# Side-chain requirements for a minibinder against a Bacillota HEPN domain protein

A binder for this HEPN domain-containing protein from Bacillota must complement a largely helical surface where small alanines and exposed aromatic rings lie among amides and charges of both signs. The problem is to cover the nonpolar patches without depriving their polar neighbours of partners. All structures and effects described here come from computation, not experiment.

Target sequence: MANAKEKLESAKLLLDAGKYKDSIGRSYYAIFTSLRAVLSKDGVDFSKHAGVIAYFQREYIKTGIFDKKYSKYVQSVFQIRNSCDYDDFFIASRQDAEEQYQKAEELYEEVKAFLEK

Starting binder, 89 residues: IMEEIKRSLTELQNQAVEGGDPLELYIRFVELYFKIKRVARKVNELYRQGKISKRQRRGMLKFLAAYKDMAEANARSSLKTYIEELKNQ

This is the structural model for those sequences.
Amino acid sequence: MANAKEKLESAKLLLDAGKYKDSIGRSYYAIFTSLRAVLSKDGVDFSKHAGVIAYFQREYIKTGIFDKKYSKYVQSVFQIRNSCDYDDFFIASRQDAEEQYQKAEELYEEVKAFLEK
Amino acid sequence: IMEEIKRSLTELQNQAVEGGDPLELYIRFVELYFKIKRVARKVNELYRQGKISKRQRRGMLKFLAAYKDMAEANARSSLKTYIEELKNQ
């Protein structure tokens, strides 16, 4: 969880500095790190991000442990990050970066609360 | 075509978390996986024809690889759900 918090702090700093594409990357990494922390409670890890995401969707979203909106958050950051990687000239807006940061922060807090139970 | 792939993956993932039929979802994710592979072959064909640059090819294949991995992971999850439901019947 401390690593995820660091990524969120970096995402916020990059967002405030107008480095929107970089901020989105940090928000994605914060989400991914948070998901890995959840999966570790089941003793599970995957080498690929896709495996982590699919496991979380199946075991924690489908089951109702986490609200279905968090599946949408993970989908959103995955899609916009891959758009950033797809086109070297992709210009991420401030709104894009801010939305992803807010989603990442919200998910991080939910995961933190879940793990502290 | 890229947007279509994004929309298809999103819709199937939504159905999966909402409790859709795991066997049907497995089949649809596998179909999407192979559709993505067909698109990747088309990208390589366009490159060989000189219709896209080396940079464009690289970006398109990277995008497609990420979505292919996601479709495969979701297919495996749906199959696991289906098998587990059979065991619990």

Substitutions are always in the binder, and the contact partners named are the target's. Each round modifies the running best, initially the starting design.

## The surface around target Q57 and Q75

Round 1 introduces V17→K/T81→Q. Binder V17 rests against target Q57 and I61, while T81 hydrogen-bonds to R58. The predicted effect on binding is strongly detrimental. No reliable pose emerges, although a charge may suit the surface of I61 poorly.

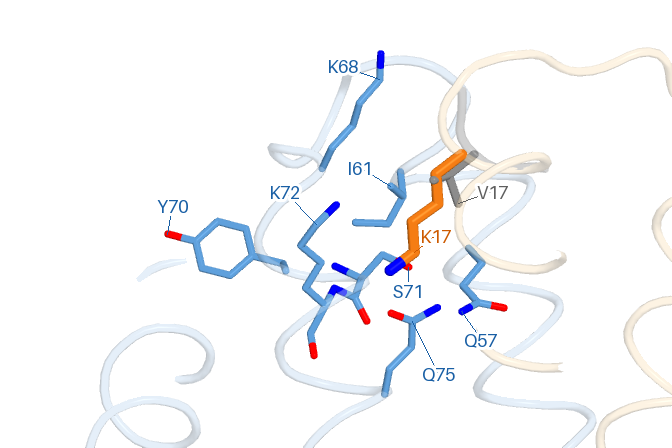
V17→K, laid onto the earlier pose near target Q57 and I61, with the old side chain gray, the new one orange and target residues blue. Dashes in these pictures mark polar contacts in a single prediction; the text counts only contacts that most of the models share.

Round 2 makes N14→E/Y67→W/S77→W, at positions that contact target Q75, F78 and R58, respectively. The variant is predicted to bind less tightly than the running best. Its placement is uncertain, so crowding by the tryptophans remains a conjecture.

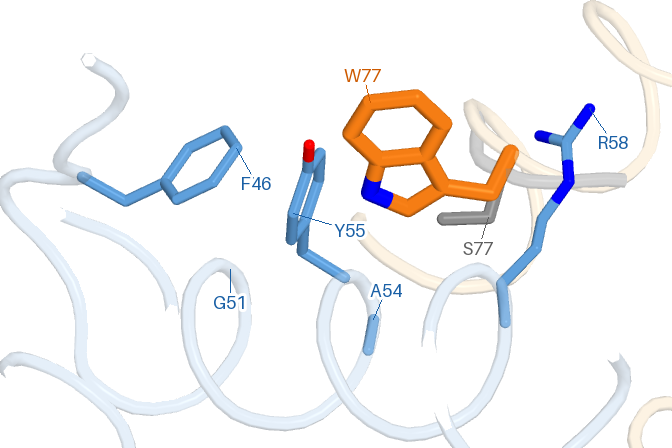
S77→W near target A54, Y55 and R58.

Round 3 tests T10→N/Y67→Q/N74→Q. Binder T10 hydrogen-bonds to target Q79 and N74 to Q57, while Y67 lies against F78. The prediction flags a possible affinity gain, and this becomes the running best. Q67 now bonds to Q79, N10 makes a backbone hydrogen bond with Q75, and Q74 reaches A54 while retaining Q57. Binder Q13 moves its hydrogen bond from Q75 to Q57. Amides, which both donate and accept hydrogen bonds, plausibly suit this glutamine-rich surface.

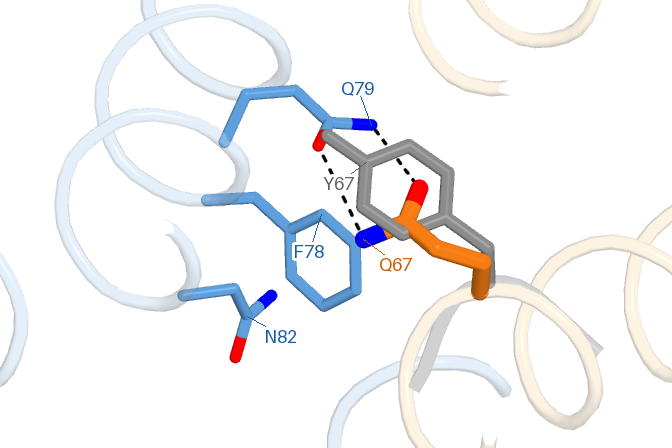
Y67→Q beside target F78, Q79 and N82.

Round 4 applies K6→R/Q13→F/N14→E, where the original residues hydrogen-bond to target S83, Q57 and Q75, respectively. Predicted binding drops sharply. R6 preserves its contacts, but F13 lies against I53, Q57 and Q75 without hydrogen bonding, and E14 disengages. The added nonpolar contact apparently fails to repay the lost polar pairings.

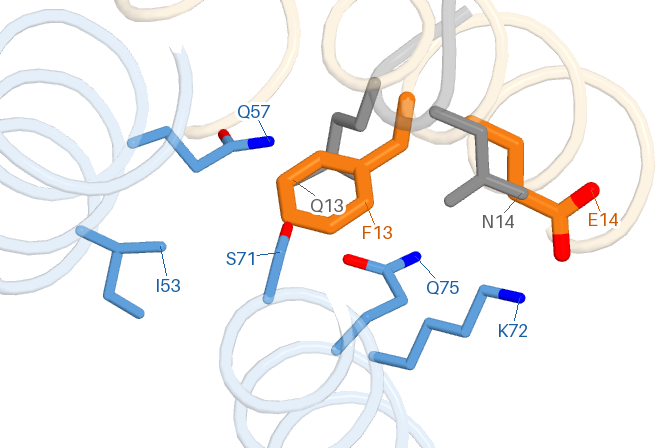
Q13→F/N14→E near target I53, Q57 and Q75.

## Target Y86 and the Q57 region

Round 5 combines Q13→N/K62→V/F63→I. Binder Q13 bonds to target Q57, K62 forms a salt bridge with D85, and F63 covers N82 and Y86. The computed effect is highly unfavorable. N13 touches only Q75, and V62 and I63 only Y86, suggesting that these smaller residues lack the reach or charge for the former partners.

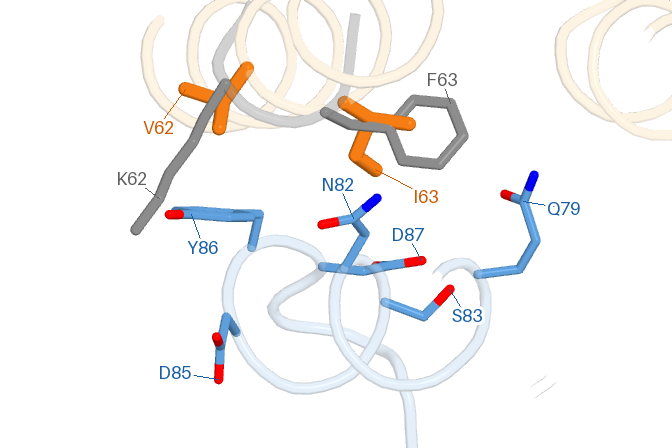
K62→V/F63→I near target N82, D85 and Y86.

Round 6 introduces M2→D/Q13→H/M60→F. Binder M2 contacts target Y86, M60 grazes it, and Q13 bonds to Q57. The modelled complex is much weaker than that of the running best. Without a dependable pose the cause is unresolved, though Q13 is again among the residues replaced.

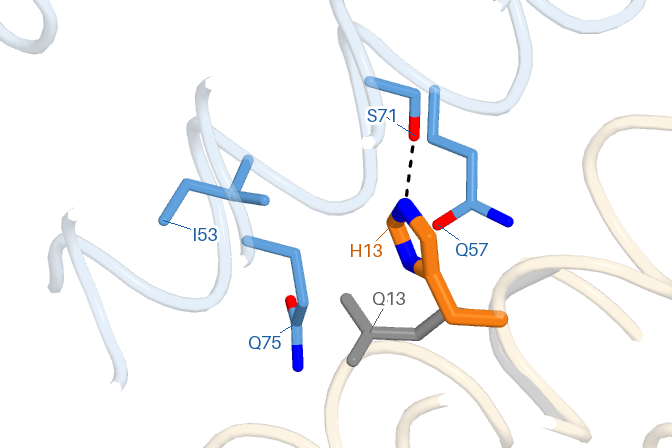
Q13→H near target Q57 and Q75.

## The basic residues and the patch around target A50

Round 7 makes A65→D/T81→E/K87→L. Of these, only T81 approaches the target, brushing R58 and K62. A possible affinity gain is predicted, and all three substitutions are carried forward. E81 forms salt bridges with both basic residues, and binder Q74 gains hydrogen bonds to R58, while binder E84 loses its bridge to it. Since D65 and L87 make no lasting contact, charge complementarity at position 81 is the likeliest explanation, although it is not isolated.

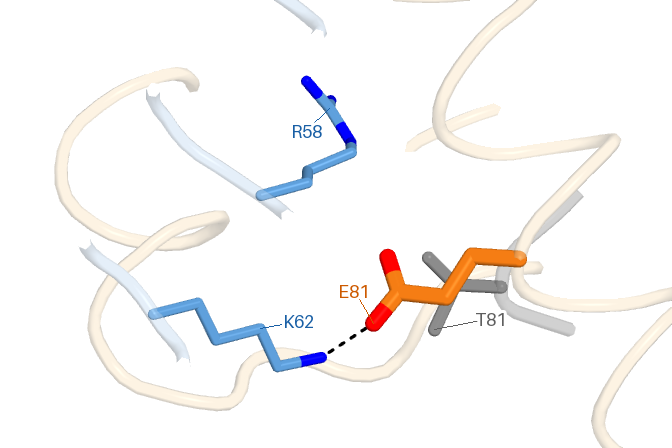
T81→E beside target R58 and K62.

Round 8 tests F29→L/R55→K/M70→N. Binder F29 skims target R58, R55 pairs with D88, and M70 lies across A50, I53 and F78. Modelled binding falls steeply, and no trustworthy pose is found. A short, polar asparagine would presumably cover methionine's nonpolar patch poorly.

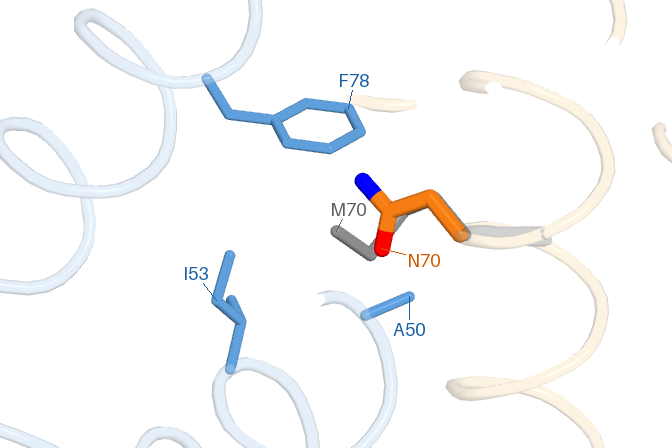
M70→N, laid onto the earlier pose near target A50, I53 and F78.

Round 9 pairs F29→L/D69→E, altering the marginal contact with target R58 and a close-fitting salt bridge to K48. The predicted effect is detrimental. E69 keeps the bridge but loses the close fit, and L29 has no persistent partner. Side-chain length may matter beside K48, or removing F29 may disturb the binder's own packing.

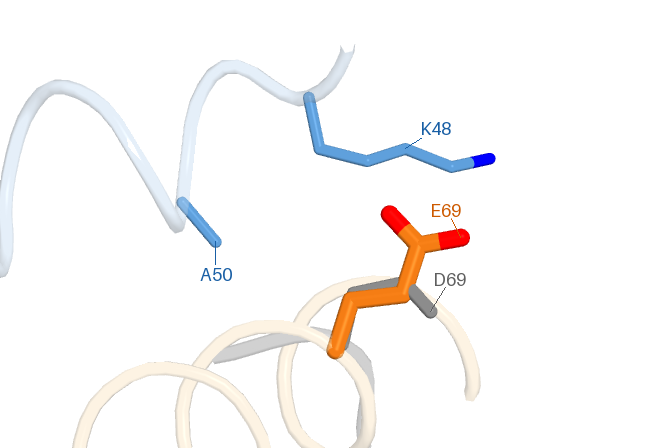
D69→E near target K48 and A50.

Round 10 applies V17→I/A66→F/Q74→H. Binder V17 contacts target Q57, I61 and S71, A66 grazes F78 and N82, and Q74 bonds to Q57 and R58. The variant is expected to bind far less tightly than the running best. F66 settles against F78 and N82, and H74 preserves the hydrogen bonds, but I17 exchanges I61 and S71 for K62 and K68. Binder A73 also leaves A50, so the added bulk may shift the helices.

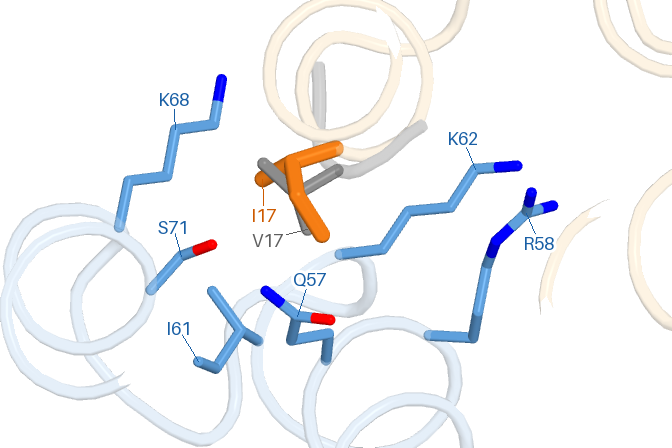
V17→I among target Q57, I61, K62, K68 and S71.

Round 11 introduces A73→G/E81→R, replacing a methyl group against target A50 and the acid bridging R58 and K62. The prediction flags a possible large affinity loss. G73 scarcely reaches A50, and R81 places positive charge beside target K62. Repulsion and lost salt bridges probably contribute, in keeping with round 7.

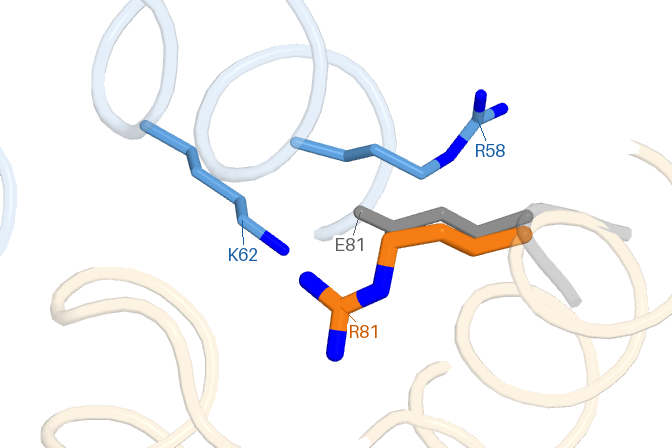
E81→R beside target R58 and K62.

Round 12 makes M60→V/M70→Q/Q74→L. Binder M60 touches target Y86, M70 spans A50, I53 and F78, and Q74 bonds to Q57 and R58. Predicted binding declines markedly. V60 retains Y86, whereas Q70 bonds to the A50 backbone but abandons F78, and L74 keeps only A54. Polarity appears misplaced, added at a nonpolar patch and removed where hydrogen bonds are available.

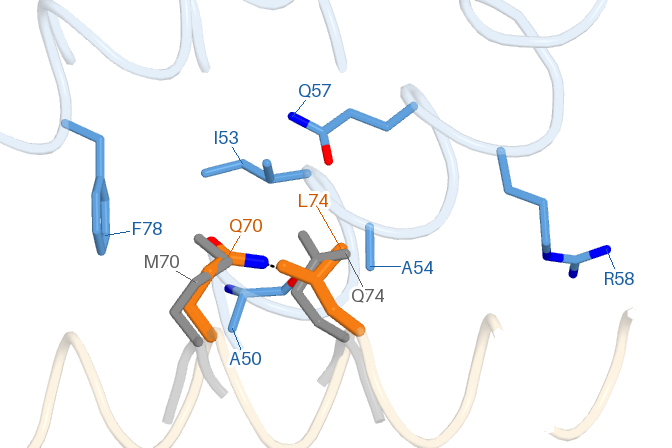
M70→Q/Q74→L near target A50, I53, Q57, R58 and F78.

Round 13 combines F29→A/A73→V/K80→P. Binder F29 brushes target R58, A73 meets A50, and K80 has no regular partner. The computed effect on binding is strongly adverse. V73 touches A50, G51 and A54, but binder Q13 loses Q57. Valine may crowd this close approach, while proline may distort the third helix.

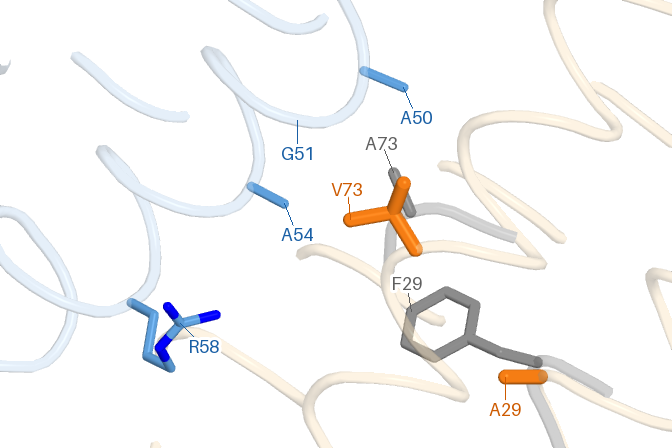
F29→A/A73→V near target A50, G51, A54 and R58.

## The two ends of the interface

Round 14 tests M2→G/E45→K. Binder M2 lies against target Y86, and E45 has no consistent partner. The variant is predicted to bind more tightly and becomes the running best. Neither new residue engages the target, so the contacts do not explain the gain.

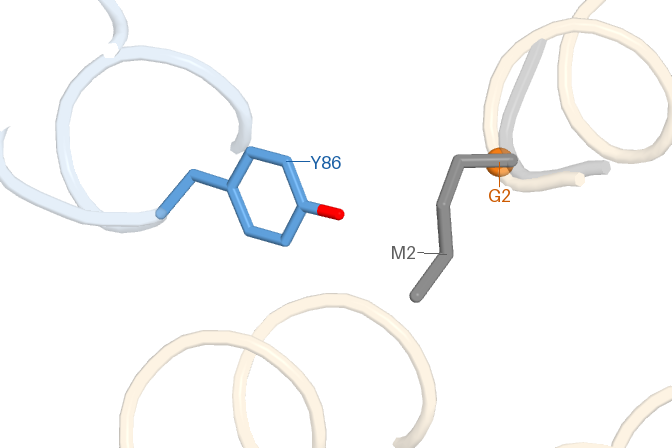
M2→G near target Y86.

Round 15 applies K6→L/A16→W/K80→N. Binder K6 contacts target Q79, A16 just reaches R58 and K62, and K80 skims Y55. A possible substantial loss of affinity is predicted. L6 retains Q79, N80 grazes R58, and W16 spreads over Q57, R58 and K62. Binder Q13 and N14 lose their hydrogen bonds, suggesting that the large ring displaces the polar network.

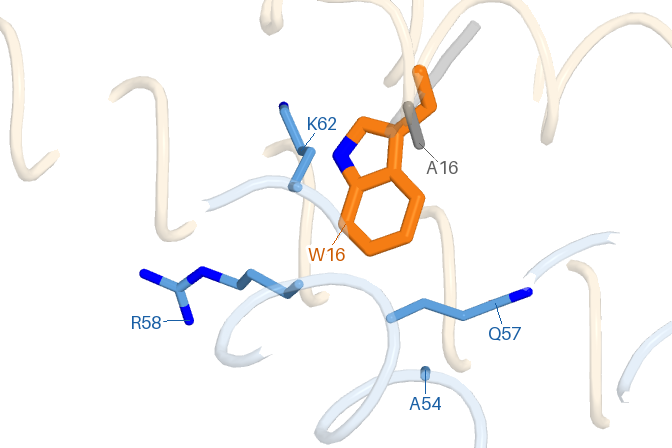
A16→W against target Q57, R58 and K62.

Round 16 pairs K6→R/V17→A, at positions touching target Q79 and the Q57, I61 and S71 cluster, respectively. Expected binding drops considerably. R6 adds a hydrogen bond to S83, but A17 makes only glancing contacts, and binder Q13 loses Q57. Together with the lysine and isoleucine variants, this suggests a site matched to valine's size.

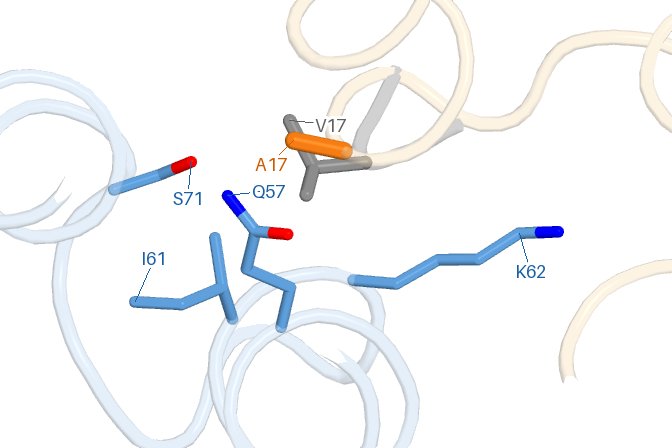
V17→A near target Q57, I61 and S71.

Round 17 introduces G2→L/G59→P. Binder G2 stands clear of the target, and G59 lightly touches D85 and Y86. The predicted effect is severely detrimental. Both new residues contact Y86, but proline lacks the backbone NH that a helix requires and may bend the third helix.

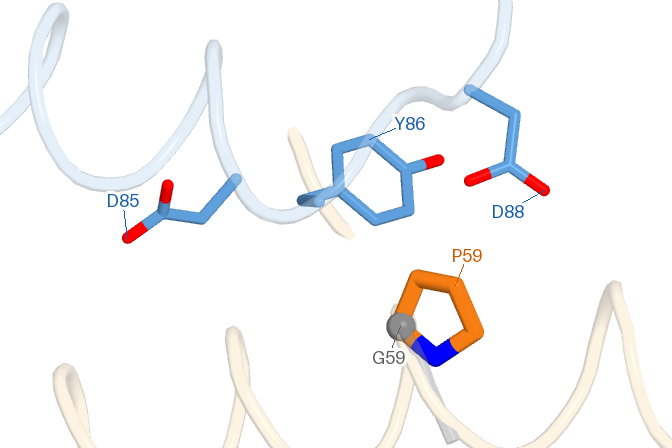
G59→P near target D85, Y86 and D88.

## What the target asks of a binder

The best design comes from round 14 and carries M2→G/T10→N/E45→K/A65→D/Y67→Q/N74→Q/T81→E/K87→L. It has a confidently modelled interface and is predicted to bind far better than the starting design.

Final binder: IGEEIKRSLNELQNQAVEGGDPLELYIRFVELYFKIKRVARKVNKLYRQGKISKRQRRGMLKFLDAQKDMAEAQARSSLKEYIEELLNQ

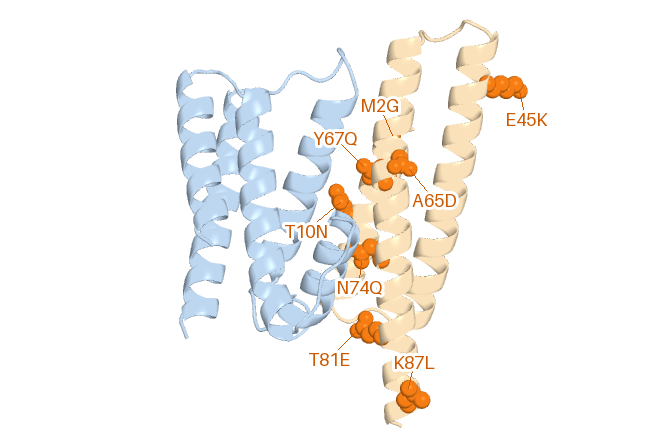
The final complex, with the target pale blue, the binder pale orange and side chains that differ from the start as orange spheres.

Because every round changes several residues, individual preferences remain inferences. The predictions favor amides at binder positions 13, 14, 67 and 74, facing target Q57, Q75, Q79 and R58. They favor opposite charges at the margins: binder E81 with target R58 and K62, D69 with K48, K62 with D85, and R55 with D88. Nonpolar contacts appear to need a close fit, with binder V17 against target I61, M70 across A50, I53 and F78, A73 against A50, and M60 and F63 against Y86.

The predictions disfavor polar residues at binder position 70, a positive charge at 81, loss of hydrogen bonding at 13 or 74, resizing at 17 or 73, and proline within the third helix. Large aromatic residues added merely to increase contact also accompany weaker predicted binding.